Designing a minibinder for a C2 domain-containing protein

The target is a C2 domain-containing protein from Digenea, possibly a single domain of it: MYSLEVLVKEAVNLPNVEITGKSDPYVIVGFQGTTEKTKVIEDCLDPKWNETLKIDLKGKPLVASDVLLFTIKDKDKVSADKFMGSVEVPLRGLLTGSGELSSKLVLKNKKGQDTLVSDGFLYIAICYL

The starting binder has 81 residues: GKPLTEKELVKYAKLFVEKNYDEELKELEKEAESEDEVKDFIKFTKAFMKGKMPVRDQLNIFENLFFDYLDDFEEFVKENQ

The two are predicted to dock like this:
Amino acid sequence: MYSLEVLVKEAVNLPNVEITGKSDPYVIVGFQGTTEKTKVIEDCLDPKWNETLKIDLKGKPLVASDVLLFTIKDKDKVSADKFMGSVEVPLRGLLTGSGELSSKLVLKNKKGQDTLVSDGFLYIAICYL
Amino acid sequence: GKPLTEKELVKYAKLFVEKNYDEELKELEKEAESEDEVKDFIKFTKAFMKGKMPVRDQLNIFENLFFDYLDDFEEFVKENQ
């Protein structure tokens, strides 16, 4: 009966990880081993998905230690998809107030550290039902 | 000192690859029947070294390719400034 509705709004200033042209980004939202994915937006470093993903909590309410992992990848038709950035979002803020949060998230590398060049941003909203 | 520009940082990144991985790349190329992941690594490293894309894109590609060695790269930069 419990779920999260995750609005993946847009990203800004994504790193281009293609040799030619621009990356084709999509977002993977992970929760405790399950994932949901946005559609791919081709040839764009400032994609606007405006897509709502539903995460089924399988009858278990959130706890304060719960997090969502957002990973942005470049879809590659020939080679493996390339990492573009990630960020963990603590969900404890959903346990108080309206059960909603809206965030501008600073994208990090695979180890959760700043990237070499510049930060991309991911804009999301989450509703706890 | 002065903060490094992206152009200067790319210069160090290319020196780092030359000094630490040039021979490894040669050995990987000899295995022409390599896995797709290895072929992809070789392709992108060569593209990075040629530098026919904007400097910022070169750094993004370098970070993806050599993520596991970024601490070593940072130390390399400090020692060569």
């Amino acid at each position: 009966m419990y779920s999260l509705e995750v609005l993946v709004k847009e990203a800004v200033n994504l790193p281009n990880v293609e040799i030619t042209g621009k990356s084709d980004p999509y977002v993977i939202v992970g929760f405790q081993g399950t994932t949901e994915k946005t559609k791919v937006i081709e040839d764009c470093l400032d994609p606007k998905w405006n897509e709502t993903l539903k995460i089924d909590l399988k009858g278990k309410p959130l706890v304060a230690s719960d997090v969502l992992l957002f990973t942005i990848k470049d879809k590659d038709k020939v080679s493996a998809d390339k990492f573009m950035g990630s960020v963990e979002v603590p969900l404890r803020g959903l346990l108080t107030g309206s059960g909603e949060l809206s965030s501008k998230l600073v994208l990090k590398n695979k180890k959760g550290q700043d990237t070499l060049v510049s930060d991309g941003f991911l804009y999301i909203a989450i509703c706890y039902l | 000192g002065k903060p490094l520009t992206e152009k200067e940082l790319v210069k160090y990144a290319k020196l780092f690859v030359e000094k630490n991985y040039d021979e490894e790349l040669k050995e990987l190329e000899k295995e022409a029947e390599s896995e797709d992941e290895v072929k992809d690594f070789i392709k992108f490293t060569k593209a990075f070294m040629k530098g026919k894309m904007p400097v910022r894109d070169q750094l993004n590609i370098f970070e993806n390719l050599f993520f596991d060695y970024l601490d070593d790269f940072e130390e390399f930069v400090k020692e060569n400034q």

The site consists mostly of loops. The binder's second helix meets target I19, S79 and K82, its third runs along target P15 to V17 and T115 to S118, and the following loop reaches target N109 to K111. All structures and shifts in binding here come from computation, with nothing measured. Each round mutates the best design so far, the incumbent.

What does D57→N do, given that binder D57 rests against target N16 and hydrogen bonds to it?

Result: Predicted affinity rises, and this becomes the incumbent. The asparagine hydrogen bonds to the backbone of target N16 and E18. Its amide can donate as well as accept hydrogen bonds, which may suit this loop.

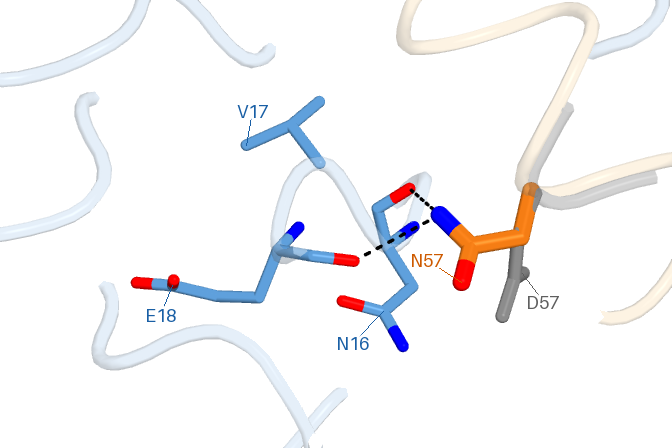
D57→N beside target N16, V17 and E18, with the old side chain gray, the new one orange and target residues blue. Only one of the repeated predictions is pictured each time, with dashes for its possible hydrogen bonds; some don't hold up in repeat predictions, and the text doesn't count them.

What follows from N57→D + L59→K, where binder N57 holds those backbone bonds and L59 lies against target V117?

Result: The design scores far below the incumbent. No reliable bound structure emerges. Putting a charge against valine may be costly, but the reversal at position 57 could contribute too.

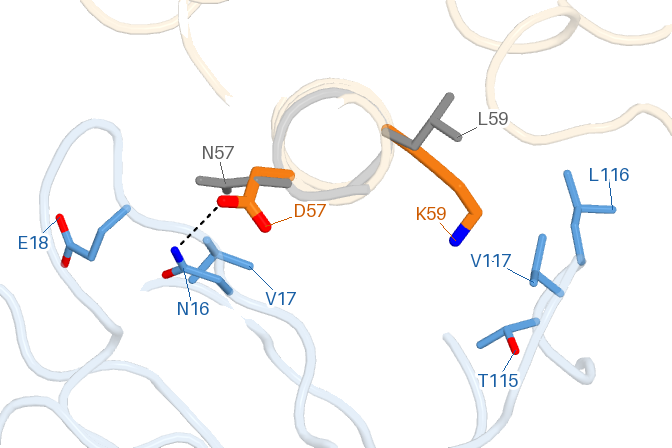
N57→D + L59→K near target N16, E18 and V117.

How does F44→Y + F48→L fare? In the second helix, binder F44 touches target I19 and K82, while F48 has no lasting target contact.

Result: It scores about level with the incumbent, which stays. Tyrosine keeps both partners, and leucine stays out of contact. Binder E63 gains a hydrogen bond to target N109 while binder I61 leaves target V17, among other shifts that may cancel out.

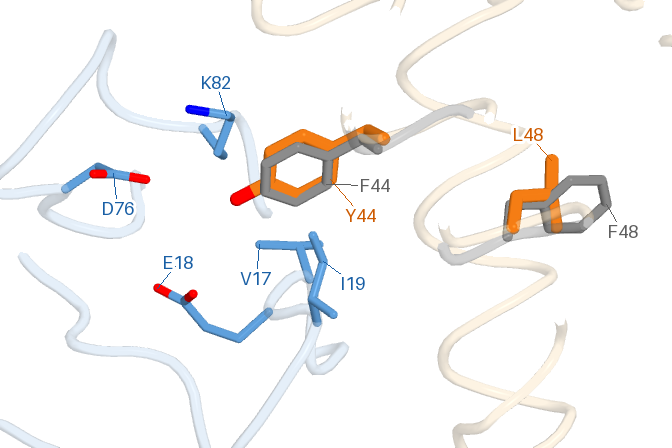
F44→Y + F48→L near target I19 and K82.

And F44→Y + E74→K, which changes the same ring against target I19 and K82 along with binder E74, a fourth-helix residue with no steady partner?

Result: Predicted affinity hardly moves, and neither mutation is kept. Binder Y44 adds a hydrogen bond to target E18, and binder K74 only grazes target Q113 and L116. Binder E63 again bonds to target N109, but binder F67 loses target N109 and K111, perhaps offsetting the gains.

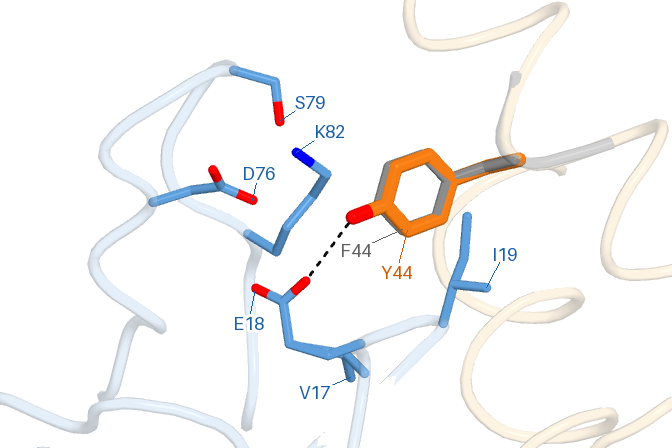
F44→Y near target E18, I19 and K82.

What about N57→Q + F62→L? Binder N57 bonds to the backbone of target N16 and E18, and binder F62 sits on target L116.

Result: This underperforms badly in silico and is dropped. The binder cannot be placed with confidence. A longer amide may overshoot the backbone, or leucine may cover less than the ring did, but the two effects cannot be separated.

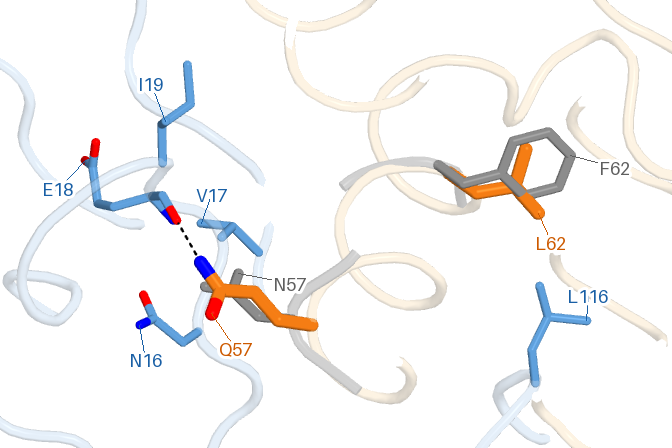
N57→Q + F62→L near target N16, E18 and L116.

What happens with K43→W + F44→Q, when both original binder residues touch target I19 and the phenylalanine also meets target K82?

Result: Predicted affinity falls steeply, so the incumbent stays. Tryptophan still reaches target I19, but glutamine scarcely meets either partner, and binder D40 loses its salt bridge to target K82. Loss of the ring at position 44 is a plausible cause, though the bulky tryptophan may share the blame.

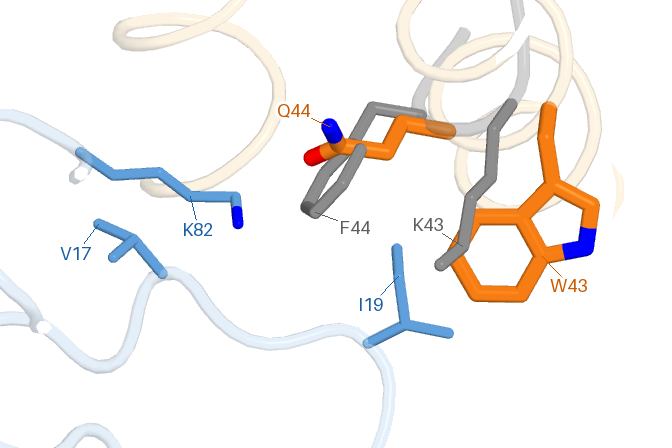
K43→W + F44→Q near target V17, I19 and K82.

Where does K26→E + F44→Y + F67→W + D72→E land? Binder K26 and D72 have no regular target contact, binder F44 meets target I19 and K82, and binder F67 lies along target N109, K110 and K111.

Result: It scores above the incumbent, and all four mutations carry forward. Tyrosine keeps the old contacts, tryptophan settles on target K110, and neither glutamate engages the target. Binder E63 and D71 gain hydrogen bonds to target N109 and Q113, respectively. These may help, but no single mutation can be credited.

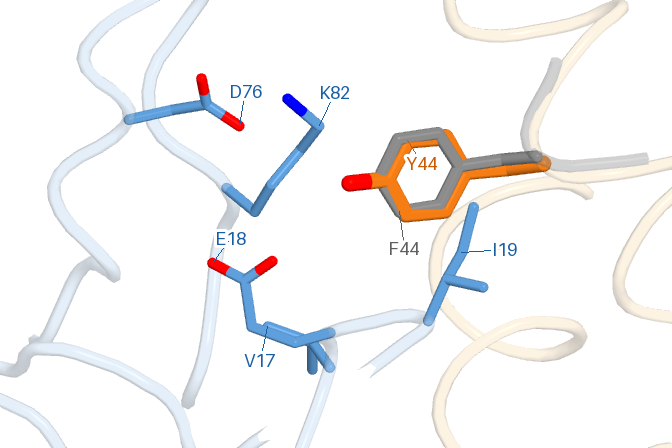
F44→Y with target V17, E18, I19, D76 and K82.

What does K43→V change, given that binder K43 leans on target I19?

Result: Predicted affinity is about the same, and the lysine stays. Valine only brushes target I19, while binder L70 picks up target K111. The lysine's contact seems either modest in value or easily compensated.

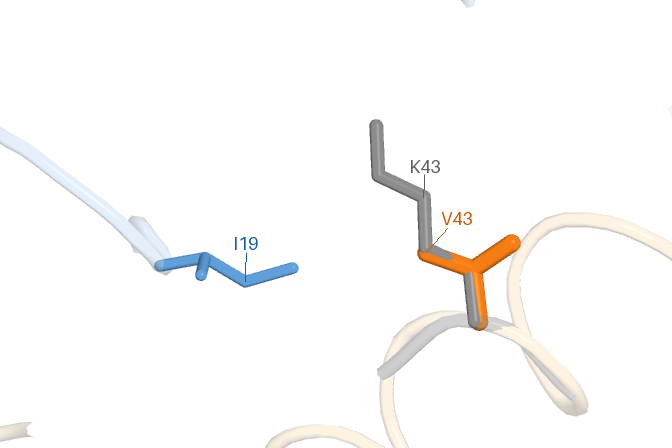
K43→V beside target I19.

How about L15→E + N57→T? Binder L15, in the first helix, has no stable target contact, while binder N57 now touches target N16 and bonds to the backbone of target E18.

Result: The pair roughly ties with the incumbent and is not adopted. Glutamate finds no partner, and threonine makes only glancing contact with target N16 and E18. The backbone bond from position 57 thus appears dispensable in this setting.

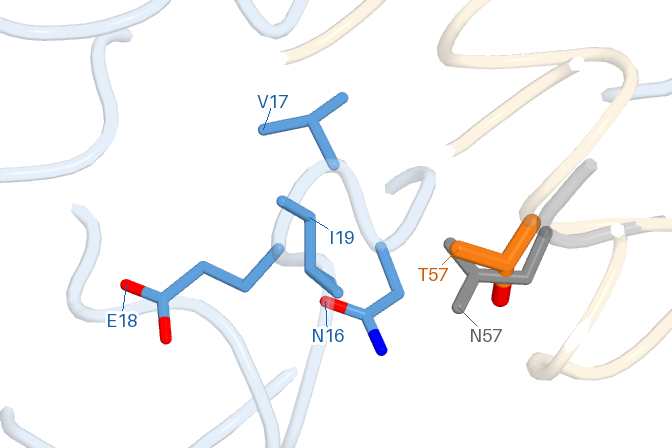
N57→T near target N16 and E18.

What comes of L59→Q alone, at the binder leucine that rests on target V117?

Result: Predicted affinity falls sharply, and the leucine is retained. There is no trustworthy complex to inspect. Both glutamine and the earlier lysine bring a polar group to a nonpolar partner, suggesting that this position needs a hydrophobic side chain.

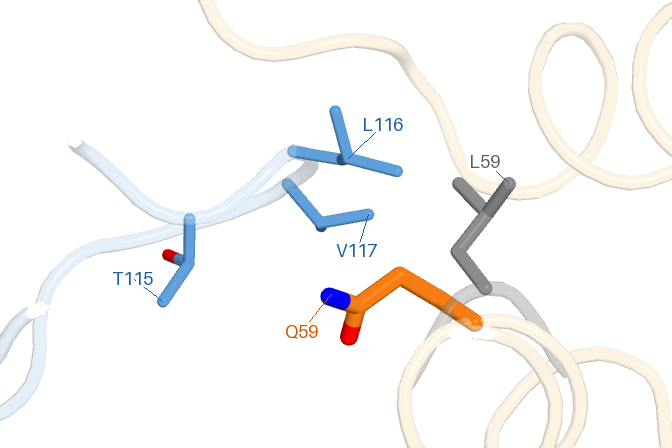
L59→Q near target T115, L116 and V117.

Binder R56 also lies against target V117, so what does R56→F do?

Result: It underperforms the incumbent in silico and is set aside. The ring touches target P15 as well as V117, and binder L70 meets target K111, so the contacts do not explain the decline. Arginine's charge or flexibility may matter.

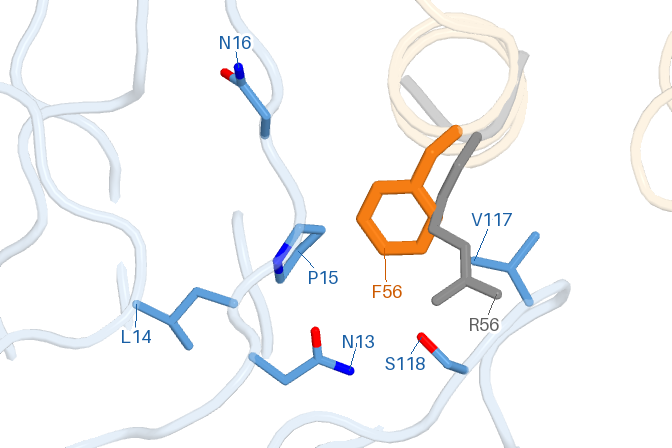
R56→F near target P15, V117 and S118.

What is the effect of N60→S + F62→L + E63→D + F73→I? Binder N60 touches target P15 and bonds to target S118 and the N16 backbone. Binder E63 bonds to target N109 and the L116 backbone, and binder F62 and F73 both contact target L116.

Result: The variant scores far below the incumbent and is discarded. Serine hardly reaches the target, aspartate loses the glutamate's hydrogen bonds, and isoleucine loses contact, though binder L62 and D63 still touch target L116. The smaller side chains probably give up more than is recovered by new contacts, such as a salt bridge from binder R56 to target D119.

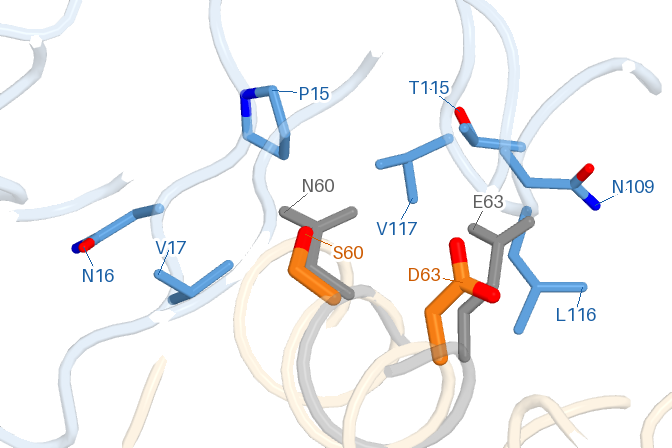
N60→S + E63→D near target P15, N16, N109 and L116.

What happens with M53→A, in a binder loop where methionine touches target I19?

Result: Predicted affinity falls a long way, and methionine stays. Alanine barely reaches the isoleucine, and a new hydrogen bond from binder R56 to target S118 does not make up the difference. The long nonpolar side chain probably helps bury target I19.

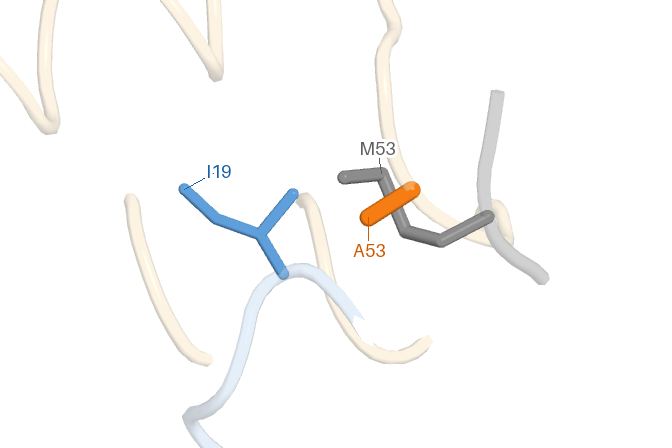
M53→A beside target I19.

And N64→A, where binder N64 sits against target F83 and hydrogen bonds to its backbone?

Result: This scores below the incumbent and is not kept. Alanine has no persistent target contact, although binder N57 regains a bond to the target N16 backbone. The lost amide likely ties the third helix to the target's strand.

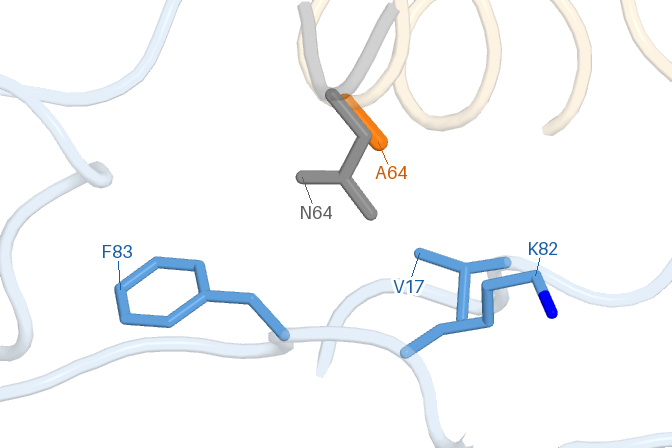
N64→A near target V17, K82 and F83.

How does N57→D + E74→K compare? Binder N57 touches target N16 and bonds to the target E18 backbone, while binder E74 still lacks a steady partner.

Result: It outperforms the incumbent in silico and replaces it. Aspartate hydrogen bonds to target N16, and lysine to target Q113. Binder R56 also bonds to target S118, and binder L70 meets target K111. Since asparagine was preferred in the first round and E74→K appeared in a tied design, the benefit probably depends on the surrounding sequence.

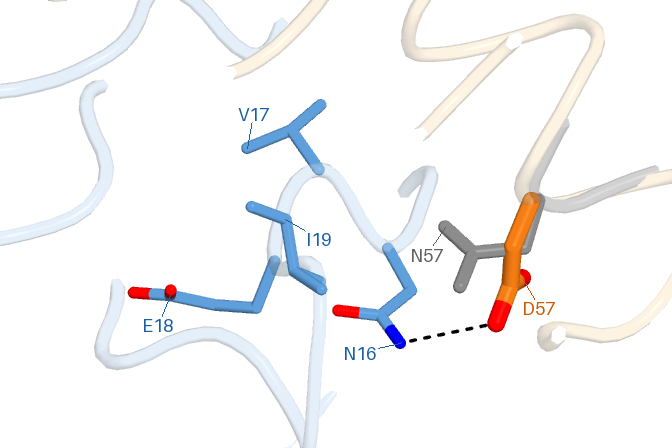
N57→D near target N16, V17 and E18.

What do we get from V17→S + K50→A + D57→T + W67→Y? Binder V17 and K50 make no lasting target contact, binder D57 bonds to target N16, and binder W67 lies on target K110 and K111.

Result: Predicted affinity falls heavily, leaving the incumbent in place. Without a dependable bound structure, the cause is unclear. The smaller ring might cover the lysines less well, or serine might unsettle the binder's first helix.

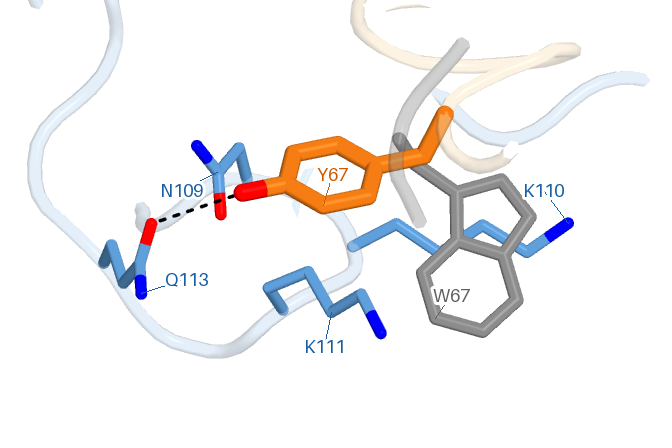
W67→Y near target N109, K110, K111 and Q113.

What does D40→A + A47→L bring? Binder D40 hydrogen bonds to target S79 and forms a salt bridge with target K82, while binder A47 touches target I19.

Result: It scores far below the incumbent and is rejected. No convincing binding arrangement is predicted. Alanine cannot make either polar interaction and leucine may crowd target I19, so either mutation could be responsible.

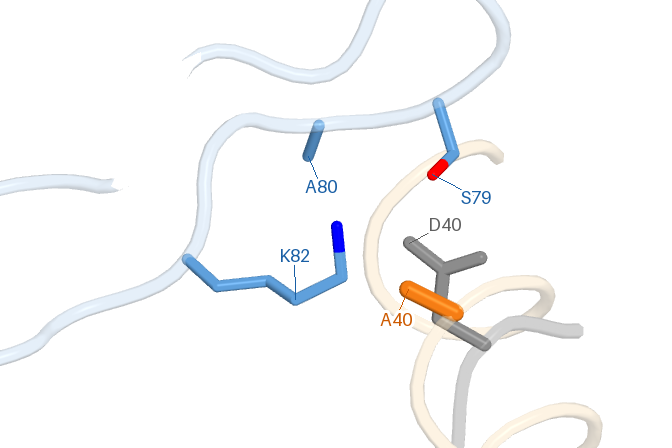
D40→A near target S79, A80 and K82.

The best design overall carries K26→E + F44→Y + F67→W + D72→E + E74→K, with position 57 back at aspartate, and scores far above the start. Its sequence is: GKPLTEKELVKYAKLFVEKNYDEELEELEKEAESEDEVKDFIKYTKAFMKGKMPVRDQLNIFENLFWDYLDEFKEFVKENQ

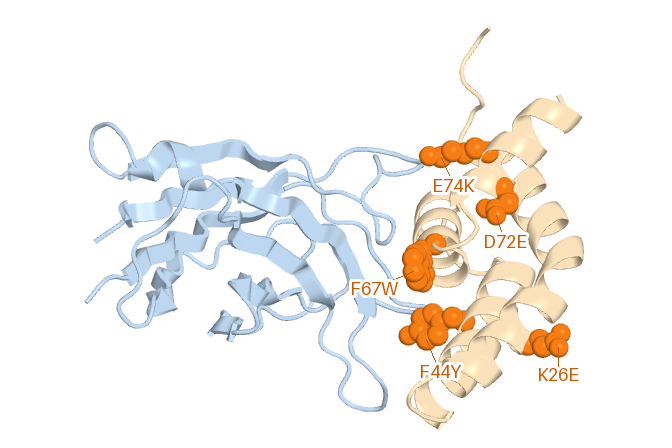
The final complex, with the target pale blue, the binder pale orange and side chains that differ from the start as orange spheres.

So what does this target want? The predictions favor nonpolar cover for two patches. Target I19 is met by an aromatic ring at binder position 44, methionine at 53 and a small alanine at 47. Target L116 and V117 are met by leucine at binder position 59 and phenylalanines at 62 and 73. Among these, single mutations give the clearest support to binder M53 and L59.

Around those patches, the predictions favor polar side chains with enough reach: binder D40 for target S79 and K82, binder R56 for target S118, and binder N60, E63 and N64 for the backbone of target N16, L116 and F83, respectively. In the confidently modelled final interface, binder W67 also lies across target K110 and K111, while binder D71 and K74 hydrogen bond to target Q113.

Binder positions 43 and 57 tolerate some variation. The changes to avoid are a polar residue at 59, alanine at 53 or 64, and phenylalanine at 56. Combined mutations also warn, less directly, against removing the charge at 40, losing the rings at 44, 62 and 73, enlarging 47, or shortening 60 and 63.